Scientist: How does a nanobody grip a site made of exposed strand edges, small side chains and a few charged loop residues? The target is a plastocyanin from Streptomyces.

Target: MANLAISITLGGFSPAEAITSAGSVVTWTNKDDPAAQSTHTTTSDDGIWDSGPLNAGNAFTHPFPDPGDFPYHCAIHPIETGIVKVFFPSKD

Starting nanobody: QVQLQESGGGLVQPGGSLRLSCAASGSTSNINTMGWYRQDPGKGRELVALIFSNGGINYAGSVKGRFTISRDNAKNTVYLEMSSLKPEDTAVYYCNAEVRISIHYAEEFWGQGTQVTVSS

In silico complex, binder last:
């Protein structure tokens, strides 16, 4: 089971176009400077998940059991966008 | 795959100092961040300090001014110098590394944890 990591900073989501296999778990972590007190979310464009506010150092994890394209954004900073692309699982 | 090995934990009096080390081994060429989290029993992990590949550093407010993170890139080792330790710093400290596998995929790796106990 893969565990894809996405970091949230001032520049938005990294990687912004995340690619993984079905059955993976994705973890978003706010790695912005705590002194700036920046809050972000990871919020599905299709209503599939919503982390709510993540303060610096906080994380949100969501499983992706099925293939598909899963666009999302930060509800606080809507210009910060990303997508999780989930493909068929590895044959290993 | 990246393996993380912490060391340097232990028992210390309030006001004391400890130095934690975390050595990364394996496929370490693309480590983007390294850092330290800590966890009390029954609570979630709290971010303590992060160091980015570009040298940027973030500290939790509760440790700023008392803890110093540094990184030896040649050894892929991160250090946490802890001073002015308080009973509330008592926790298991976990090393974490984020490795960029490709432009579309990153993974996090965790150490086994090292206990820091500040006994009053």
């Amino acid at each position: 089971m893969a565990n894809l990591a996405i970091s949230i900073t001032l520049g938005g989501f990294s990687p912004a176009e995340a690619i993984t296999s079905a059955g993976s778990v994705v973890t978003w972590t706010n790695k912005d400077d705590p002194a700036a007190q920046s809050t972000h979310t990871t919020t599905s464009d299709d209503g599939i998940w919503d982390s709510g506010p993540l303060n610096a150092g906080n994380a949100f994890t969501h499983p992706f059991p099925d293939p598909g394209d899963f666009p999302y954004h930060c509800a606080i900073h809507p210009i910060e966008t990303g997508i999780v692309k989930v493909f068929f699982p590895s044959k290993d | 795959q990246v393996q993380l090995q912490e060391s340097g934990g232990g028992l210390v009096q309030p006001g004391g100092s400890l130095r934690l080390s975390c050595a990364a081994s394996g496929s370490t060429s693309n480590i983007n961040t390294m850092g330290w989290y800590r966890q009390d029993p029954g609570k979630g992990r709290e971010l303590v300090a992060l160091i980015f590949s570009n040298g940027g550093i973030n500290y939790a407010g509760s440790v700023k001014g008392r803890f110093t993170i540094s990184r030896d890139n040649a050894k892929n080792t991160v250090y946490l110098e802890m001073s002015s330790l308080k009973p509330e710093d008592t926790a298991v400290y976990y090393c974490n590394a984020e490795v960029r596998i490709s432009i579309h995929y990153a993974e996090e790796f965790w150490g086994q944890g090292t206990q820091v106990t500040v006994s009053s």

Colleague: Polar groups there give up water on binding, so they need well-placed partners. The structures and binding changes here are all computed, not measured. Numbering runs sequentially along each chain, with no antibody scheme, and the reference is the best design so far.

Scientist: In the binder's CDR3, E108 rests against the target's A5. Does E108D improve binding, or is it a liability?

Colleague: Neither; it's predicted to be neutral. The shorter acid still reaches A5, so the extra length seems unnecessary.

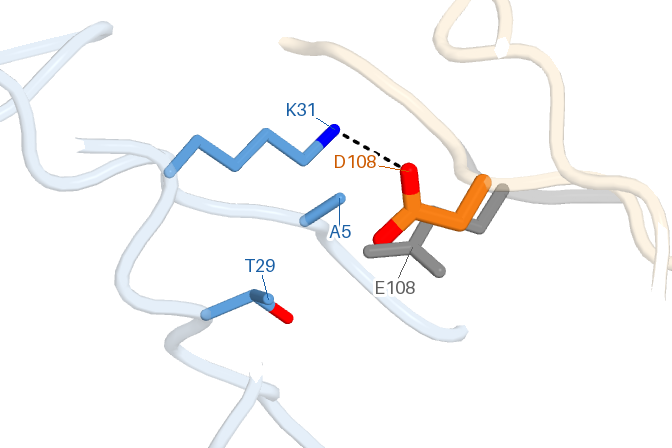
E108D near the target's A5, T29 and K31, with the old side chain gray, the new one orange and target residues blue. In every panel, a dashed line is a polar contact in that particular model; a bond that most other predictions lack is treated as absent in the text.

Scientist: CDR3's H104 lies against the target's E17 and I19, hydrogen-bonds to E17's backbone and pairs backbone to backbone with I19. Should I prioritize H104Y?

Colleague: No particular reason; predicted binding is about the same. Tyrosine loses the bond to E17 but keeps the packing and the backbone pairing, which may matter more.

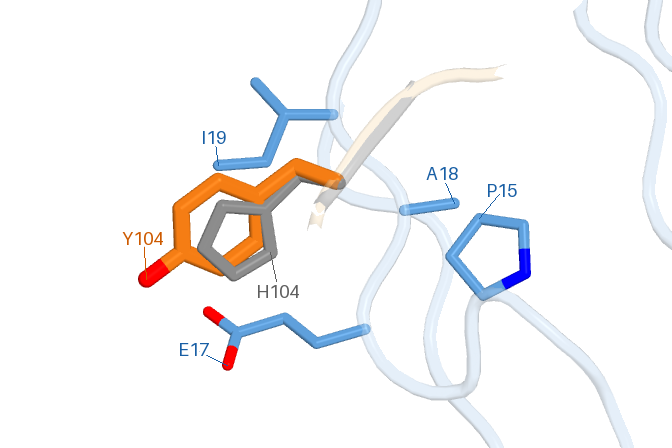
H104Y beside the target's E17 and I19.

Scientist: R100, also in CDR3, hydrogen-bonds to the target's S14. Verdict on R100A?

Colleague: Strongly detrimental in the prediction, with no reliable bound arrangement. Alanine cannot make that side-chain bond, though whether this explains so large a drop is unclear.

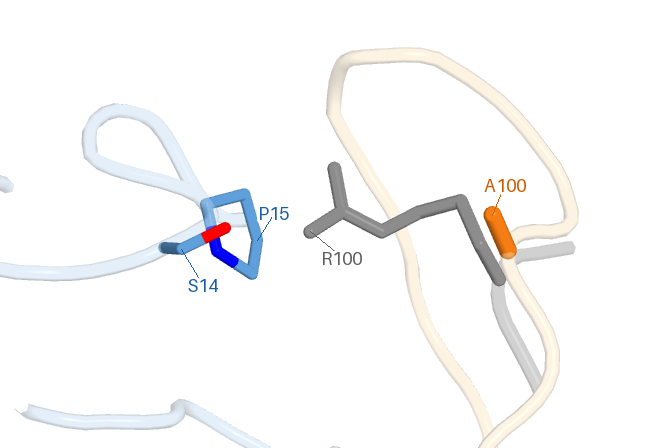
R100A near the target's S14 and P15.

Scientist: Back at the binder's H104, paired with the target's I19, does H104P help or hurt?

Colleague: It's a major predicted liability, and the model cannot place the binder with confidence. Proline lacks a backbone NH and restricts the chain, so it probably disrupts the pairing that tyrosine preserves.

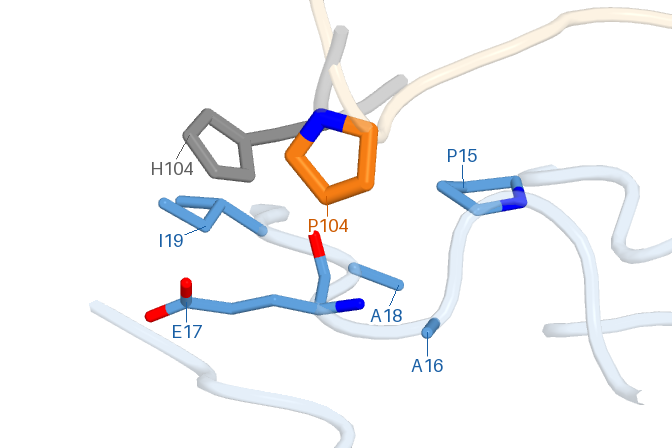
H104P laid onto the earlier design's pose, beside the target's E17, A18 and I19.

Scientist: In CDR1, T33 hydrogen-bonds to the target's K31. Is T33W one to prioritize?

Colleague: No; predicted binding falls sharply, and no dependable pose emerges. Tryptophan removes the hydroxyl that partners the lysine and probably crowds the spot.

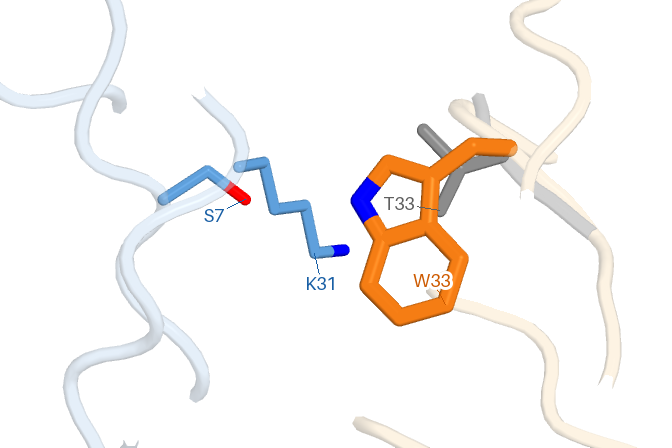
T33W laid onto the earlier design's pose, near the target's S7 and K31.

Scientist: CDR2's L50 sits against that same lysine. Verdict on L50Y?

Colleague: Detrimental, by the prediction. Tyrosine still touches K31, so the contacts don't explain the loss, though the ring may fit less comfortably than leucine.

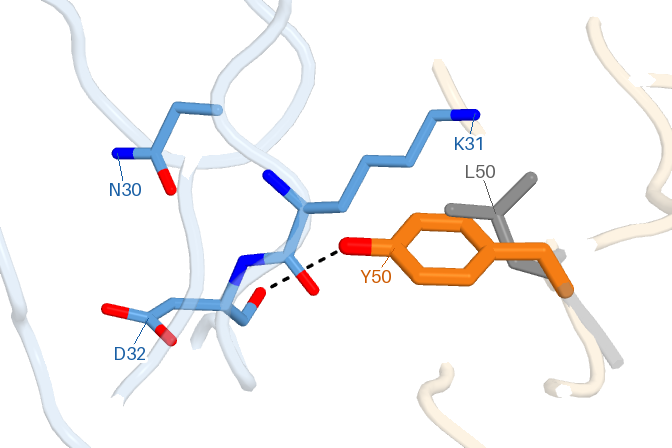
L50Y beside the target's N30, K31 and D32.

Scientist: The binder's T33 bonds to the target's K31, and CDR3's Y105 leans on the target's L4. Is T33D+Y105N an improvement or a liability?

Colleague: It improves predicted binding and becomes the reference. The binder's D33 nestles against K31 and forms a salt bridge, while N105 keeps the L4 contact and adds a hydrogen bond to the backbone of the target's I19. Either could help, and arriving together, neither can take the credit.

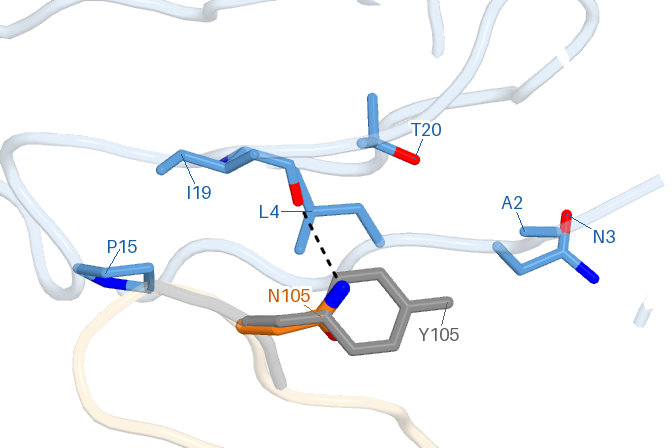
The Y105N edit near the target's L4 and I19.

Scientist: In this reference, the binder's R100 has no consistent target contact. Should I prioritize R100G?

Colleague: No particular reason; computed binding barely moves. Glycine makes no steady contact either, and the binder's N58 loses a bond to the backbone of the target's D32. The contrast with R100A may reflect the changed reference, in which arginine no longer holds S14. R100 stays.

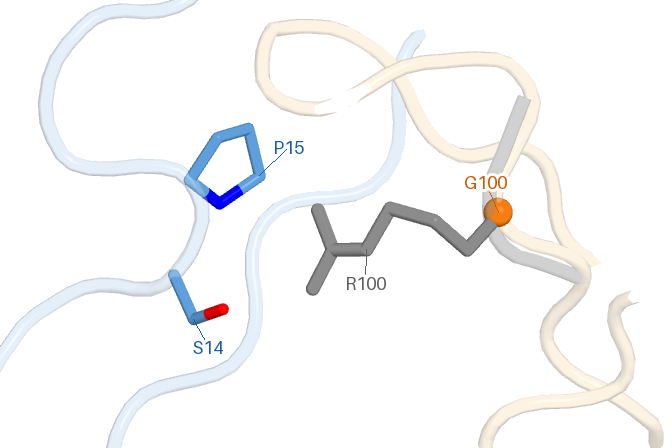
R100G near the target's S14 and P15.

Scientist: The binder's D33 has its salt bridge to the target's K31. Verdict on D33Q?

Colleague: Strongly detrimental, as modelled, leaving no trustworthy pose. Glutamine is uncharged and longer. Since threonine works in the starting design, the position probably wants a short polar partner for the lysine, with charge only part of the story.

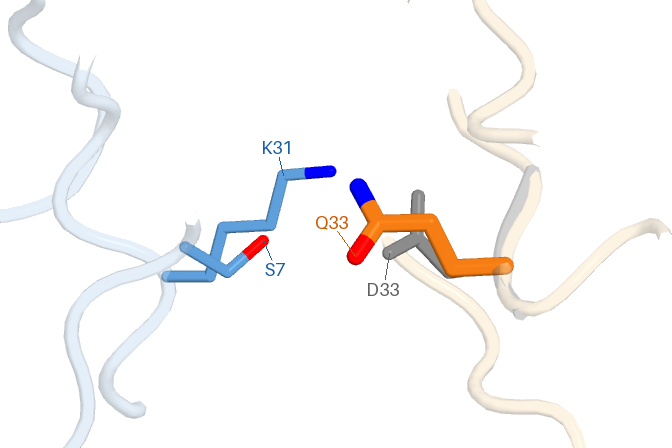
D33Q laid onto the earlier design's pose, near the target's S7 and K31.

Scientist: CDR3's A106 pairs its backbone with the target's A5. Does A106N improve binding?

Colleague: It does in the prediction, and becomes the reference. Asparagine keeps the pairing and also packs against A5, which may add a little snugness.

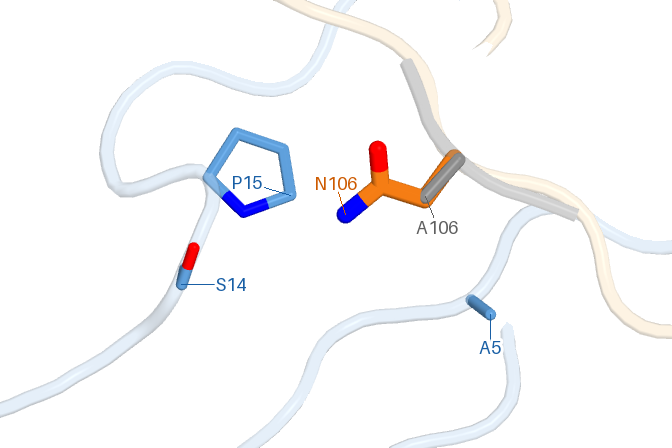
A106N near the target's A5, S14 and P15.

Scientist: Next door, the binder's E107 only grazes the target's A2, N3 and A5. Should I prioritize E107L?

Colleague: Yes; predicted binding rises, and this is the new reference. Leucine settles against A2, plausibly suiting that small nonpolar group better than an unpaired charge does. The binder's E108 also gains a hydrogen bond to the target's T27, while N105 loses touch with L4, so a shift of the loop may contribute.

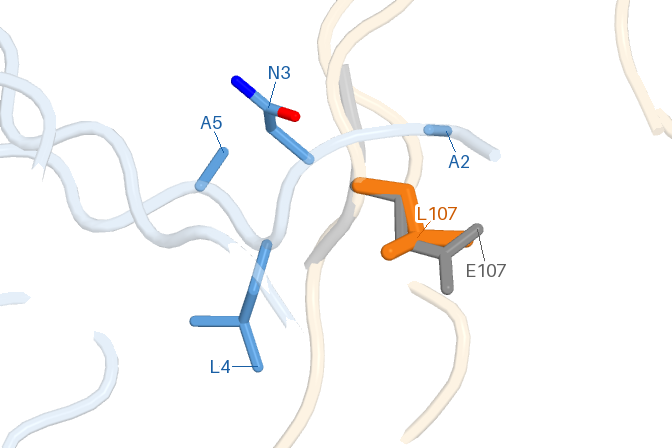
E107L beside the target's A2, N3, L4 and A5.

Scientist: Returning to the binder's L50, against the target's K31, what's the verdict on L50W?

Colleague: Predicted to be strongly detrimental. The K31 contact survives, as with tyrosine. Both rings do worse than leucine, which suggests limited room beside the lysine.

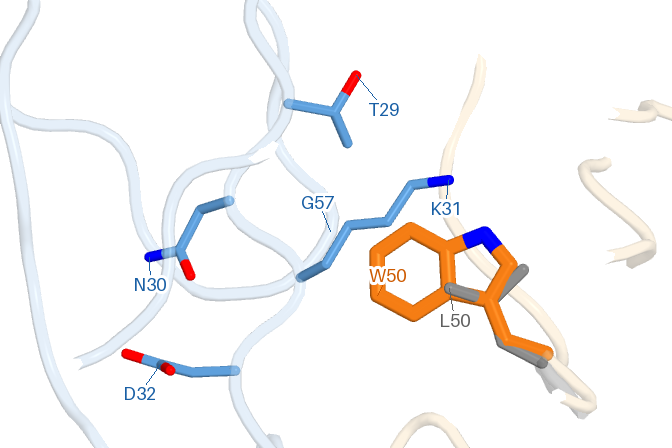
L50W near the target's T29, K31, D32 and G57.

Scientist: The binder's H104 still holds the target's E17 and I19. Is H104L a gain or a liability?

Colleague: A predicted liability. Leucine touches I19 but loses the backbone pairing and all contact with E17, and new contacts from the binder's N105 and L107 to the target's L4 don't compensate. A flat ring, histidine or tyrosine, may seat this stretch better.

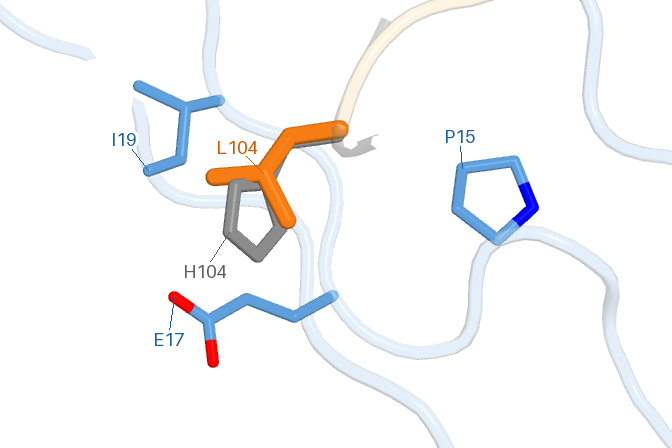
H104L near the target's P15, E17 and I19.

Scientist: The binder's N106 pairs with and touches the target's A5, and L107 covers A2. Should I prioritize N106L+L107S?

Colleague: No; expected binding drops steeply, and the binder's placement becomes uncertain. Serine gives up nonpolar bulk, and leucine might disturb the backbone pairing, but their effects can't be separated.

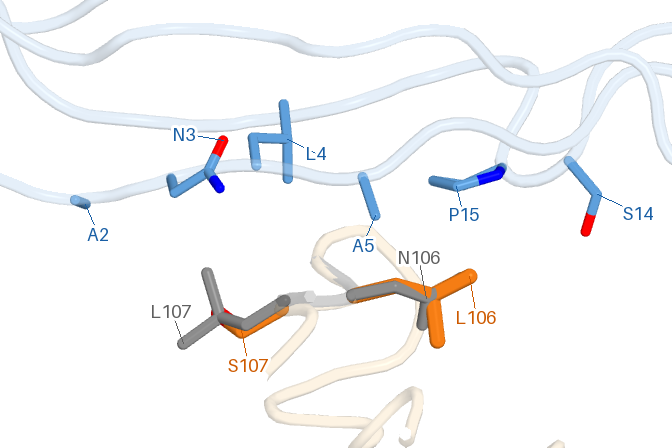
N106L+L107S near the target's A2, A5 and P15.

Scientist: Verdict on N106I, changing only the binder residue paired with the target's A5?

Colleague: Detrimental in the model. The pairing survives, but the side chain meets the target's P15 in place of A5. The binder's N105 and L107 gain contact with L4, while E98 loses its hydrogen bond to the target's S7. The branched side chain may nudge the loop out of position.

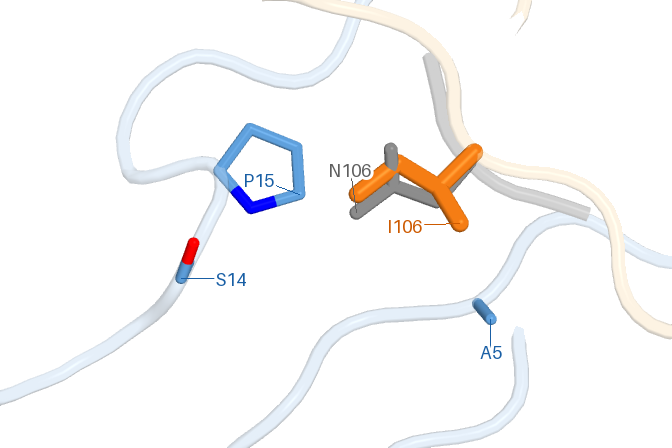
N106I near the target's A5, S14 and P15.

Scientist: And does N106A, restoring alanine opposite the target's A5, help or hurt?

Colleague: Neither; it's predicted to be about neutral, so N106 stays. The backbone pairing holds and the extra packing goes. That tempers the earlier gain: asparagine's advantage is probably modest, or depends on its neighbours.

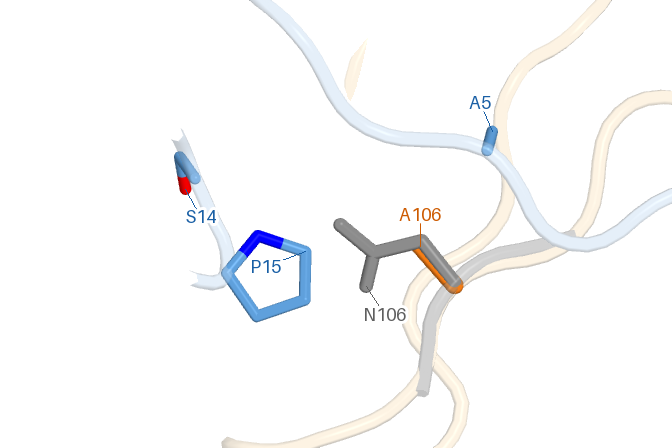
N106A near the target's A5, S14 and P15.

Scientist: In CDR2, L50 touches the target's K31, while N58 bonds to the backbone of K31 and D32 and rests on the target's D33 and P34. Should I prioritize L50N+N58R?

Colleague: No; predicted binding falls a long way. N50 hardly reaches K31, and R58 keeps the packing but loses the backbone bonds. The binder's N105 regains the target's L4. Either CDR2 loss could be responsible.

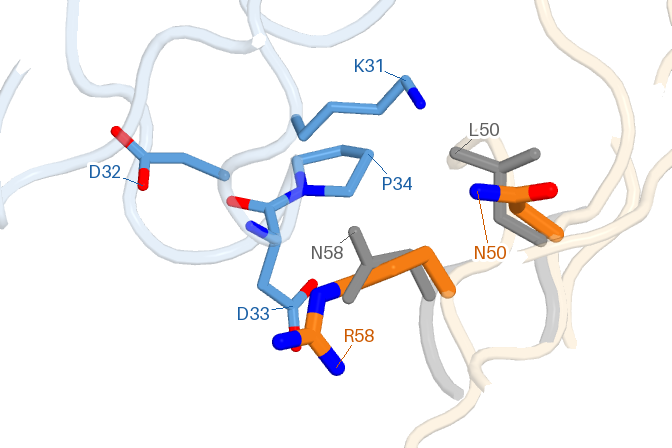
L50N+N58R beside the target's K31, D32, D33 and P34.

Scientist: Verdict on N58G alone, at the binder residue that bonds to that loop's backbone?

Colleague: Strongly detrimental, as computed. Glycine loses those bonds and only brushes P34. The binder's F52 also comes off the target's K31, although N105 regains L4. The asparagine amide probably anchors CDR2 to this loop.

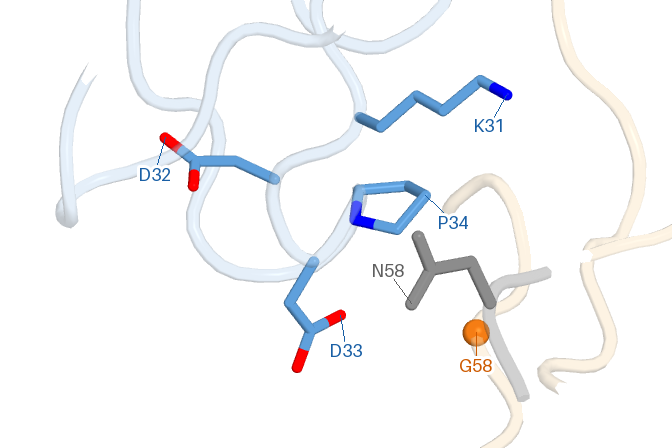
N58G beside the target's K31, D32, D33 and P34.

Scientist: In the reference, CDR2's F52 lies against the target's K31. Does F52M improve binding, or is it a liability?

Colleague: It's a predicted liability. Methionine scarcely meets K31, so a broad, rigid ring likely covers the lysine better than a flexible chain.

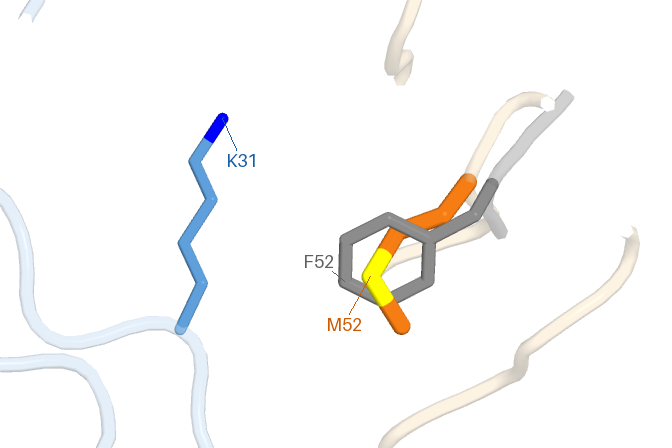
F52M beside the target's K31.

Scientist: Which design comes out best overall?

Colleague: The one carrying T33D+Y105N+A106N+E107L. Its predicted binding is far better than the starting design's, and its interface is modelled with confidence.

Final sequence: QVQLQESGGGLVQPGGSLRLSCAASGSTSNINDMGWYRQDPGKGRELVALIFSNGGINYAGSVKGRFTISRDNAKNTVYLEMSSLKPEDTAVYYCNAEVRISIHNNLEFWGQGTQVTVSS

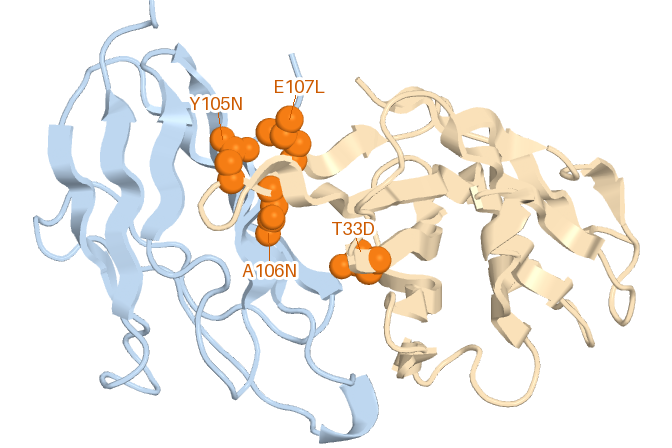
The final complex, with the target pale blue, the binder pale orange and side chains that differ from the start as orange spheres.

Scientist: So what does this target want from a binder?

Colleague: The predictions favor enclosing the target's K31. A short polar residue at binder position 33, aspartate in the best design, joins E98 in meeting its charge, while L50 and the aromatic F52 pack around it. N58 holds the backbone of the same target loop.

They also favor CDR3 pairing with exposed backbone: position 104 with the target's I19, 106 with A5 and, in the best design, 108 with N3. That calls for histidine or tyrosine at 104, asparagine or alanine at 106, and leucine at 107 against the target's A2. N105 bonds to I19's backbone, though its separate benefit is unknown.

The predictions argue against tryptophan or glutamine at 33, large rings at 50, methionine at 52, losing the amide at 58, proline or leucine at 104, and isoleucine at 106. Trimming R100 appears tolerable only in some backgrounds.